Engineer: The target is a dinitrogenase iron-molybdenum cofactor biosynthesis domain-containing protein: MRFAVPITDGKVSTHFGHCSHFALFDVDEATKAIVGREVIPSPGHQPGFLPAWLAEEGVSVVIASGMGSRARAIFNENHIEVVIGALGDDPEKVVLDYMKGELTTGDNICDH

The starting nanobody, numbered sequentially rather than by an antibody scheme, is: EVQLVESGGGLVQPGGSLRLSCAASGRTSGILEVGWFRQAPGKGRELVASIETADGETYYPDSVEGRFTISRDNAKRMVYLQMNSLRAEDTAVYYCAALVRTRDGPRKIYWGQGTQVTVSS

Predicted starting complex, target first:
């Protein structure tokens, strides 16, 4: 399974729509280990194109600290689960904590 | 299937202008949005303009805002990218892309083959 975490300057971004890159992690579901890592430039934060673009990259889960309701709905239409959580700065730790059931989920800080 | 064919690329001096064209054919009724992406050598593909089919709403990133303009002619199934005040960093392959609603599945992106734009003196 492949995770995407929005990042800027190597650190987890506050808003999904304002990131410069995505950190991609391939995780073996049986071992819960990261077996692959990639950083790709964001193609831009257009809420229509981005979910389809990430789906074509093989992403099945996005973990972010916030996301607008329109973008979240389009992700779900593309069979991408959106996890909103209280995230630290390290995107790899975010994915590992999620896999262990240790990620603290929080309110969407973008969507009021 | 949607087919997209770009044209209008070429060599231009800094400060110059080019107009790219994208012809759409096939099953175009499901197109939700059309965009222009570019990819420079060794870089990722980035969106530089888009236009929504339903309301004509446009988007531009800061890097091209005020220099690039996307427009459409629905009768001709054409989308255009006017590029003004071109800079060396605009050198890239430019791709037309269509975001399409599929009948039973996720939204899909169809890509054209790309057209080269080279900005150099």
């Amino acid at each position: 399974m492949r995770f995407a975490v929005p990042i800027t300057d190597g650190k987890v971004s506050t808003h999904f729509g304002h990131c410069s890159h995505f950190a991609l992690f391939d995780v073996d579901e049986a071992t819960k280990a990261i077996v692959g890592r990639e950083v790709i430039p964001s193609p831009g934060h257009q809420p229509g194109f981005l979910p389809a673009w990430l789906a074509e990259e093989g992403v099945s889960v996005v973990i972010a600290s916030g996301m607008g309701s329109r973008a979240r709905a389009i992700f779900n239409e593309n069979h991408i689960e959106v996890v909103i959580g209280a995230l630290g700065d390290d995107p790899e730790k975010v994915v590992l904590d999620y896999m262990k059931g240790e990620l603290t989920t929080g309110d969407n800080i973008c969507d009021h | 299937e949607v087919q997209l064919v770009e044209s209008g690329g070429g060599l231009v001096q800094p400060g110059g202008s080019l107009r790219l064209s994208c012809a759409a054919s096939g099953r175009t009724s499901g197109i939700l949005e059309v965009g222009w992406f570019r990819q420079a050598p060794g870089k990722g593909r980035e969106l530089v303009a888009s236009i929504e089919t339903a309301d004509g709403e446009t988007y531009y990133p800061d890097s091209v805002e005020g220099r690039f303009t996307i427009s459409r002619d629905n009768a001709k199934r054409m989308v255009y990218l006017q590029m003004n005040s071109l800079r060396a960093e605009d050198t890239a392959v430019y791709y037309c892309a269509a975001l399409v609603r599929t009948r039973d599945g996720p939204r899909k992106i169809y890509w054209g083959q790309g057209t080269q734009v080279t900005v150099s003196s």

Analyst: Every structure and binding outcome here is a computed prediction, not a measurement.

Engineer: What is the expected affinity change for the binder mutant Glu33→Asn with Gly35→Leu?

Analyst: A large decrease. In the parent's CDR1, Glu33 hydrogen-bonds to target Gln46 and lies against target Phe49, which Gly35 just grazes. The mutant has no reliable bound model. Leucine may crowd Phe49, but the edits cannot be separated.

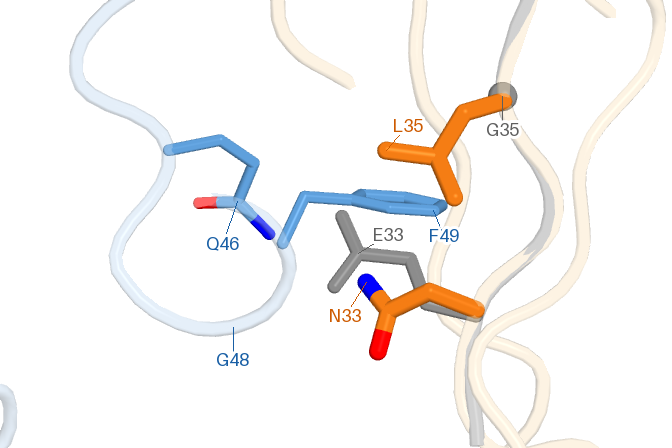
Glu33→Asn and Gly35→Leu on the parent's pose, with old side chains gray, new ones orange, and target Gln46, Gly48 and Phe49 blue. The close-ups each come from a single predicted structure, whose polar contacts are dashed; the discussion ignores those that don't recur across predictions.

Engineer: Does Tyr59→Phe weaken binding?

Analyst: No, predicted binding looks unaffected. In CDR2, tyrosine only brushes target His45, whereas phenylalanine rests against His45 and Gln46. That brings no clear benefit, so the parent stays.

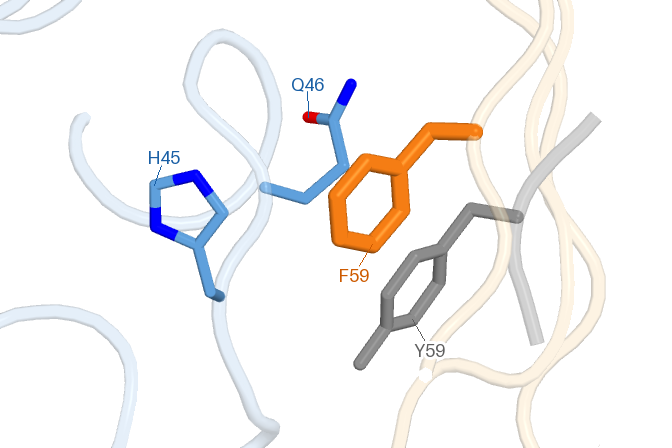
Tyr59→Phe beside target His45 and Gln46.

Engineer: How would you characterise the impact of Gly35→Asp with Tyr59→Phe on the bound state?

Analyst: It is predicted to be greatly destabilised, with no dependable pose. Since Tyr59→Phe alone is neutral, Gly35→Asp is the likely cause, perhaps by burying a charge beside target Phe49.

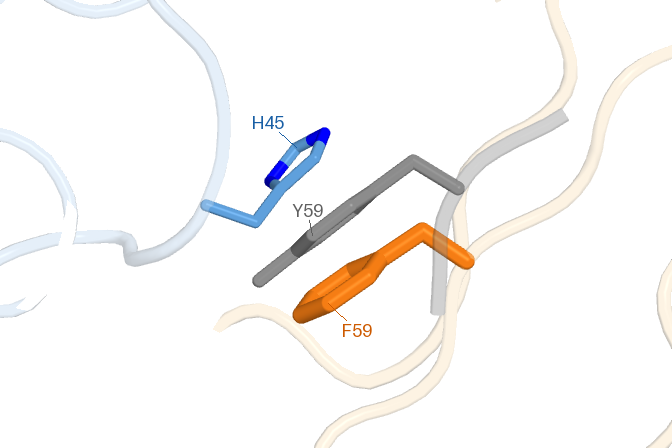
Tyr59→Phe near target His45.

Engineer: What affinity change is expected for Arg107→Phe?

Analyst: None to speak of, so it is not kept. This CDR3 residue trades a salt bridge with target Glu77 for packing against Ile74 and Glu77, retaining its backbone hydrogen bond to Asn78. Elsewhere, binder Glu33 gains a salt bridge with target Arg70. Gains and losses may cancel.

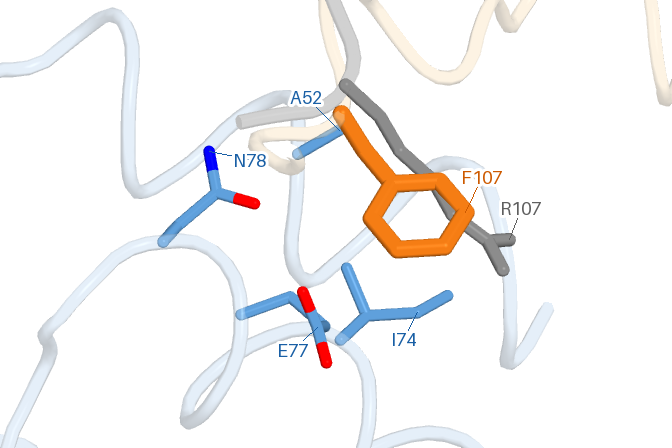
Arg107→Phe with target Ile74, Glu77 and Asn78.

Engineer: Does Val34→Ile with Tyr59→Ser weaken binding?

Analyst: No, modelled binding is about the same, and the parent stays. Either residue at CDR1 position 34 only skims target Phe49, and Ser59 loses a faint contact with target His45. The ring at 59 seems dispensable here.

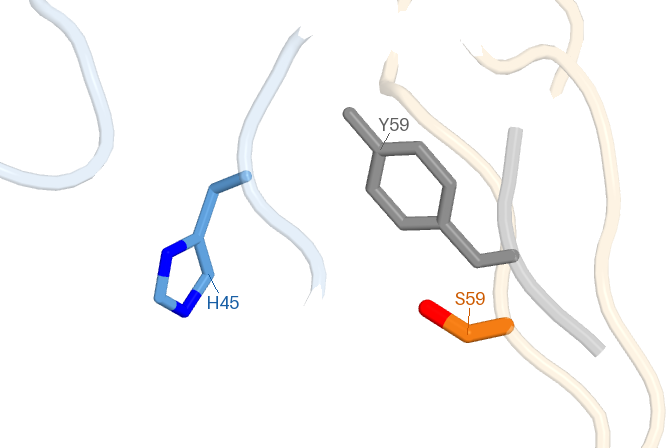
Tyr59→Ser near target His45.

Engineer: How does Glu33→Tyr affect the bound state?

Analyst: It is destabilised in the prediction. Tyrosine lies against target Gln46, Gly48 and Phe49 but lacks glutamate's hydrogen bond to Gln46. Extra packing apparently cannot replace the carboxylate, so Glu33 stays.

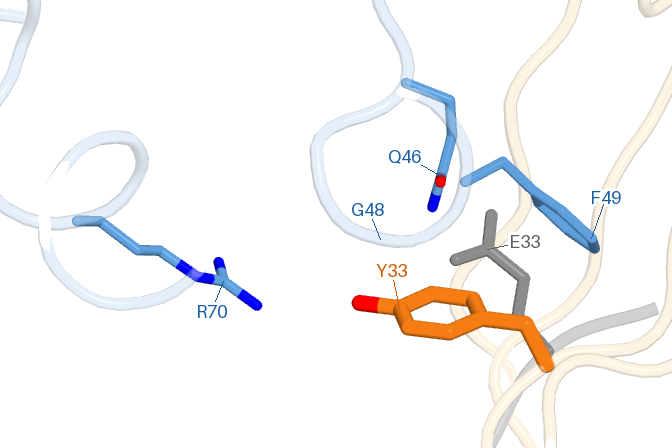
Glu33→Tyr among target Gln46, Gly48, Phe49 and Arg70.

Engineer: What is the expected affinity change for Ala98→Ser with Arg107→Tyr?

Analyst: An increase, and this mutant becomes the parent. Tyr107 exchanges the salt bridge to target Glu77 for packing against Ile74 and Glu77, keeping the backbone bond to Asn78. CDR3 residue 98 still only grazes target Phe49. Target Glu56 gains a hydrogen bond from binder Trp111 and loses one from the binder's Ile109 backbone. Phe107 makes similar contacts without benefit, so the tyrosine hydroxyl or Ser98 may matter, but the contacts do not settle which.

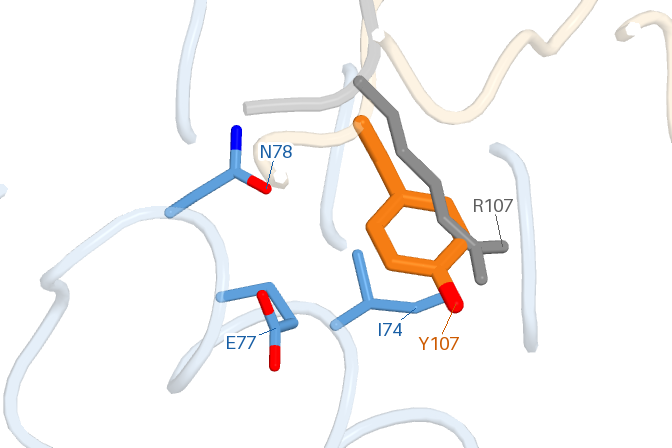
Arg107→Tyr with target Ile74, Glu77 and Asn78.

Engineer: Does Ser50→Trp with Tyr107→Met weaken binding?

Analyst: Yes, predicted binding falls sharply, and no convincing complex emerges. In the parent, CDR2 Ser50 sits against target Phe49, where tryptophan may not fit. Removing the binder's ring from target Ile74 and Glu77 could also contribute.

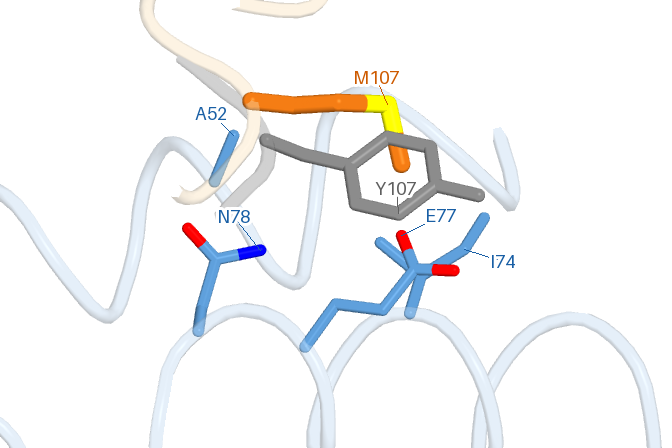
Tyr107→Met near target Ile74, Glu77 and Asn78.

Engineer: What do Ala97→Ile, Arg101→Asn and Tyr107→Gln do to the bound state?

Analyst: They greatly destabilise it in the model. Within CDR3, Asn101 loses arginine's salt bridge to target Glu77, while Gln107 hydrogen-bonds to Glu77 and Asn78 but leaves Ile74. Ile97 still meets target Phe49, yet the binder's framework Phe37 no longer does. Any of these losses could matter.

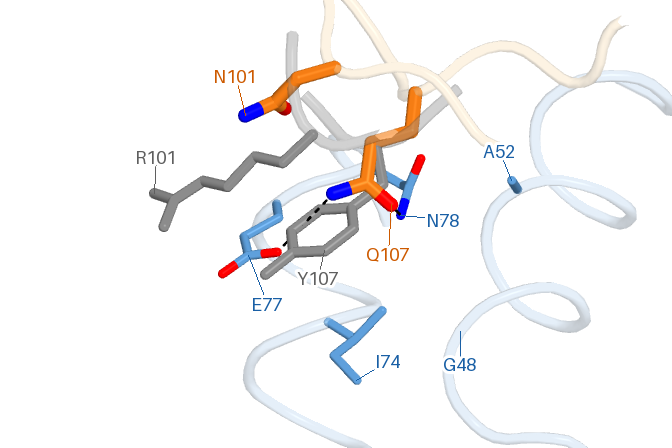
Tyr107→Gln and Arg101→Asn with target Ile74, Glu77 and Asn78.

Engineer: What affinity change is expected from Ala97→Met, Leu99→Asn and Gly105→Arg?

Analyst: A large decrease, with no trustworthy pose. The parent's Ala97 and Leu99 both touch target Phe49, and Gly105 brushes target Glu77. Added bulk or polarity around Phe49 may be costly, though no edit is isolated.

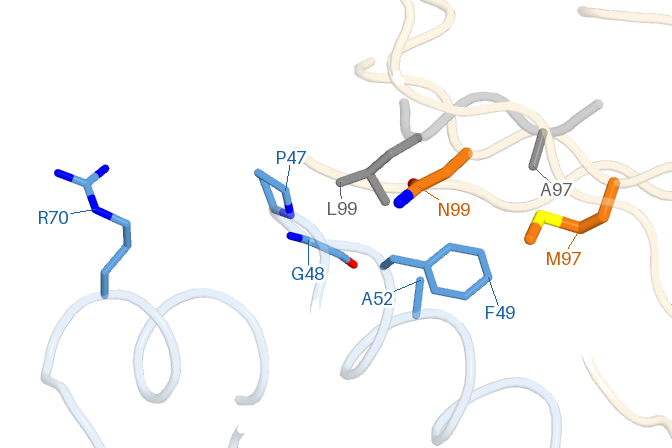
Leu99→Asn and Ala97→Met around target Gly48 and Phe49.

Engineer: Does Ser50→Phe with Arg101→Ile weaken binding?

Analyst: Yes, severely, according to the prediction, which finds no settled pose. Isoleucine cannot keep the salt bridge to target Glu77, and phenylalanine may be too large for serine's place beside target Phe49.

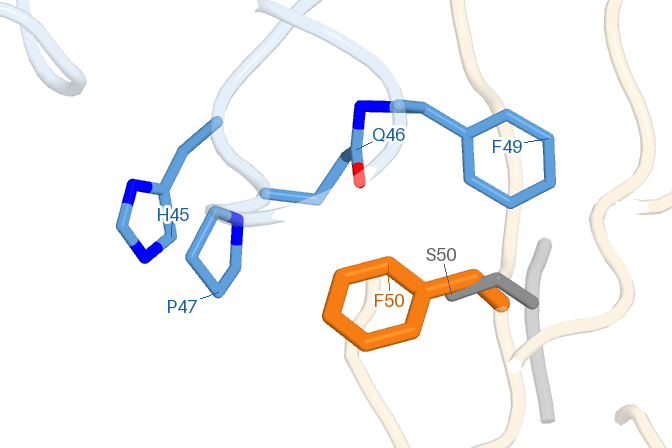
Ser50→Phe near target His45, Gln46, Pro47 and Phe49.

Engineer: How would you characterise the bound state after Leu99→Ile with Ile109→His?

Analyst: As strongly destabilised in the model, with its geometry uncertain. The parent's CDR3 Ile109 nestles against target Phe49, Ala52, Trp53 and Glu56, a largely nonpolar helical surface that may suit histidine poorly. Changing the branching at binder position 99 could also disturb the fit against target Gly48 and Phe49.

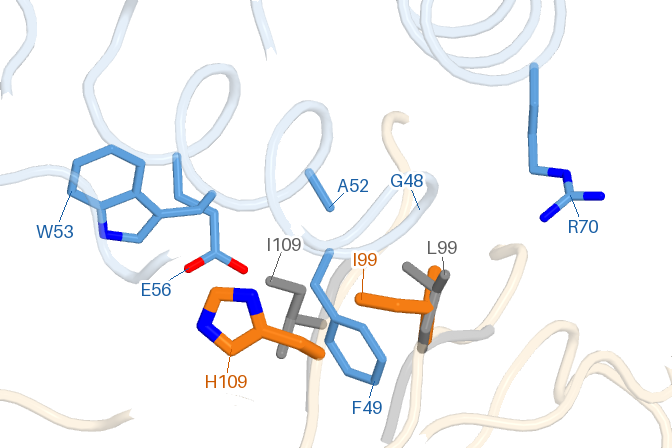
Ile109→His and Leu99→Ile with target Gly48, Phe49, Ala52, Trp53 and Glu56.

Engineer: What is the expected affinity change for Ala97→Val, Leu99→Ile and Ile109→Lys?

Analyst: A large decrease, without a credible complex. All three positions touch target Phe49 in the parent, and lysine brings charge to that nonpolar patch. Leu99→Ile is shared with the previous mutant, so position 109 cannot take the blame alone.

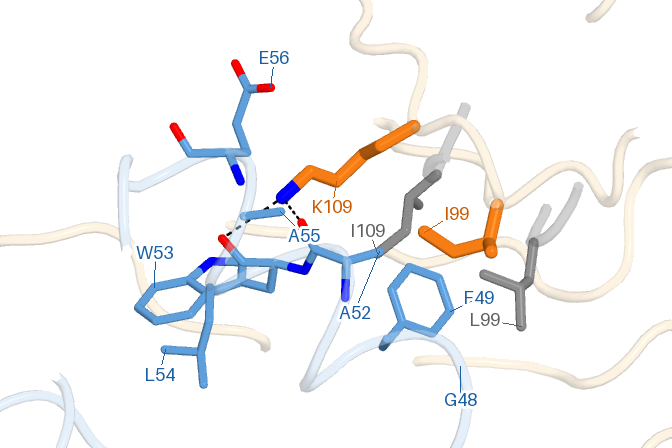
Ile109→Lys and Leu99→Ile with target Gly48, Phe49, Ala52, Trp53 and Glu56.

Engineer: Does Pro106→Ile weaken binding?

Analyst: No, it strengthens predicted binding and joins the parent. Proline in CDR3 only skims target Glu77 and Asn78, whereas isoleucine settles against Asn78. Better packing or a less constrained backbone could explain the gain.

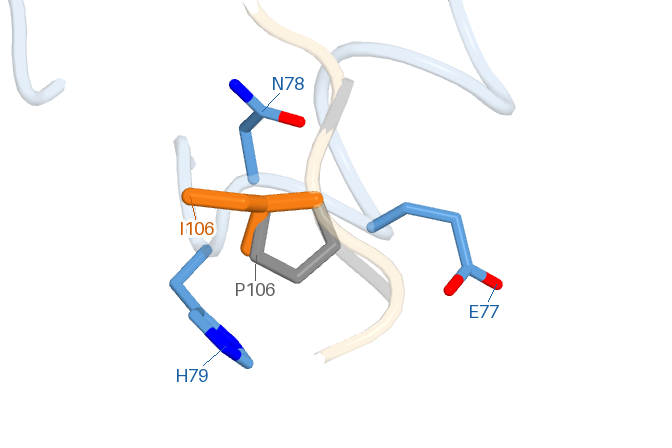
Pro106→Ile beside target Glu77, Asn78 and His79.

Engineer: How do Gly30→Ser, Glu33→Asp and Asp104→Ser affect the bound state?

Analyst: It is predicted to be stabilised, and all three carry forward. Binder positions 30 and 104 have no lasting target contact before or after. Asp33 keeps the parent's contacts with target Gln46, Phe49 and Arg70. Binder Ser50 gains a hydrogen bond to Gln46, and binder Tyr59 now leans on that residue, although hydrogen bonds to target His45 and Glu56 disappear. The shorter acid may let its neighbours close around Gln46, but its effect is not isolated.

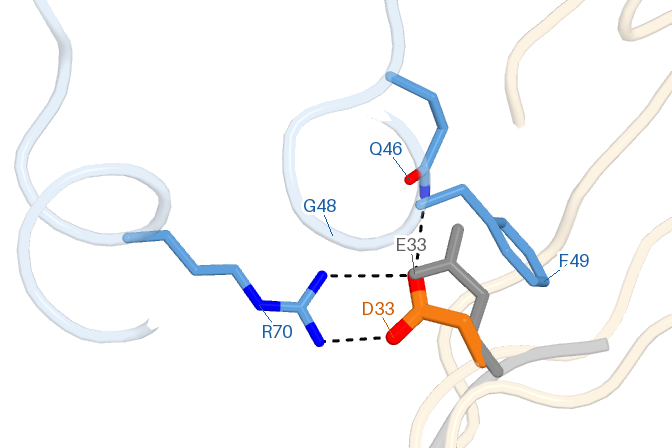
Glu33→Asp among target Gln46, Gly48, Phe49 and Arg70.

Engineer: What affinity change is expected for Ser50→Tyr?

Analyst: A large decrease, so serine stays. Tyrosine still touches target Gln46 and Phe49, but binder positions 50 and 33 both lose their hydrogen bonds to Gln46. This suggests too little room for a ring, consistent with the tryptophan and phenylalanine mutants.

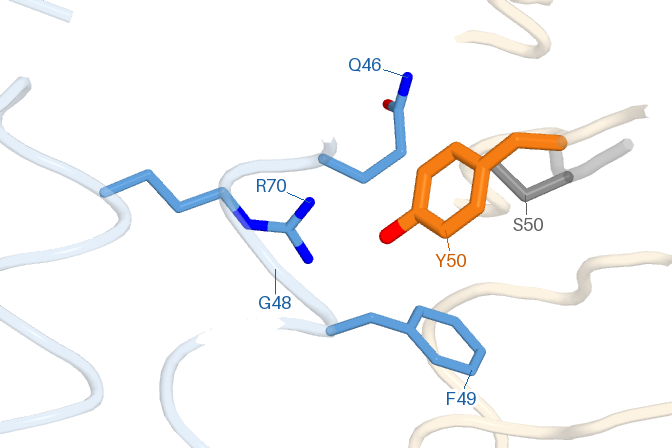
Ser50→Tyr among target Gln46, Gly48, Phe49 and Arg70.

Engineer: Which design is best overall?

Analyst: The one carrying Gly30→Ser, Glu33→Asp, Ala98→Ser, Asp104→Ser, Pro106→Ile and Arg107→Tyr. It is predicted to bind far better than the start, with a confidently modelled interface: EVQLVESGGGLVQPGGSLRLSCAASGRTSSILDVGWFRQAPGKGRELVASIETADGETYYPDSVEGRFTISRDNAKRMVYLQMNSLRAEDTAVYYCASLVRTRSGIYKIYWGQGTQVTVSS

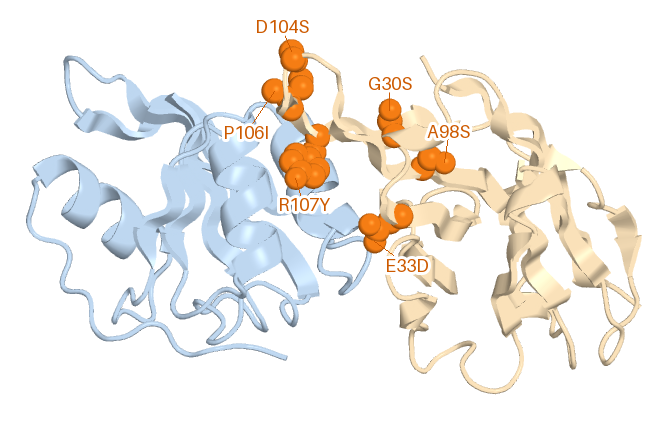
The final complex, with the target pale blue, the binder pale orange, and side chains that differ from the start as orange spheres.

Engineer: What does this target want from a binder?

Analyst: The predictions favour a nonpolar cradle for target Phe49, made of binder Phe37, Ala97, Leu99 and Ile109. Beside it, they favour an acid at binder position 33, reaching target Gln46 and Arg70, and a small hydrogen-bonding residue at 50. Binder Glu52 also pairs with Arg70, and framework Leu47 bonds backbone to backbone with target Pro43, though neither is varied.

Around target Ile74, Glu77 and Asn78, the favoured binder combination is Arg101 for a salt bridge, with Ile106 and Tyr107 for packing. Binder position 59 appears tolerant.

The predictions argue against rings at binder positions 33 and 50, and against bulk or charge at 35. Larger residues at 97 and polar ones at 99 or 109 also look risky, though that evidence comes only from combined edits.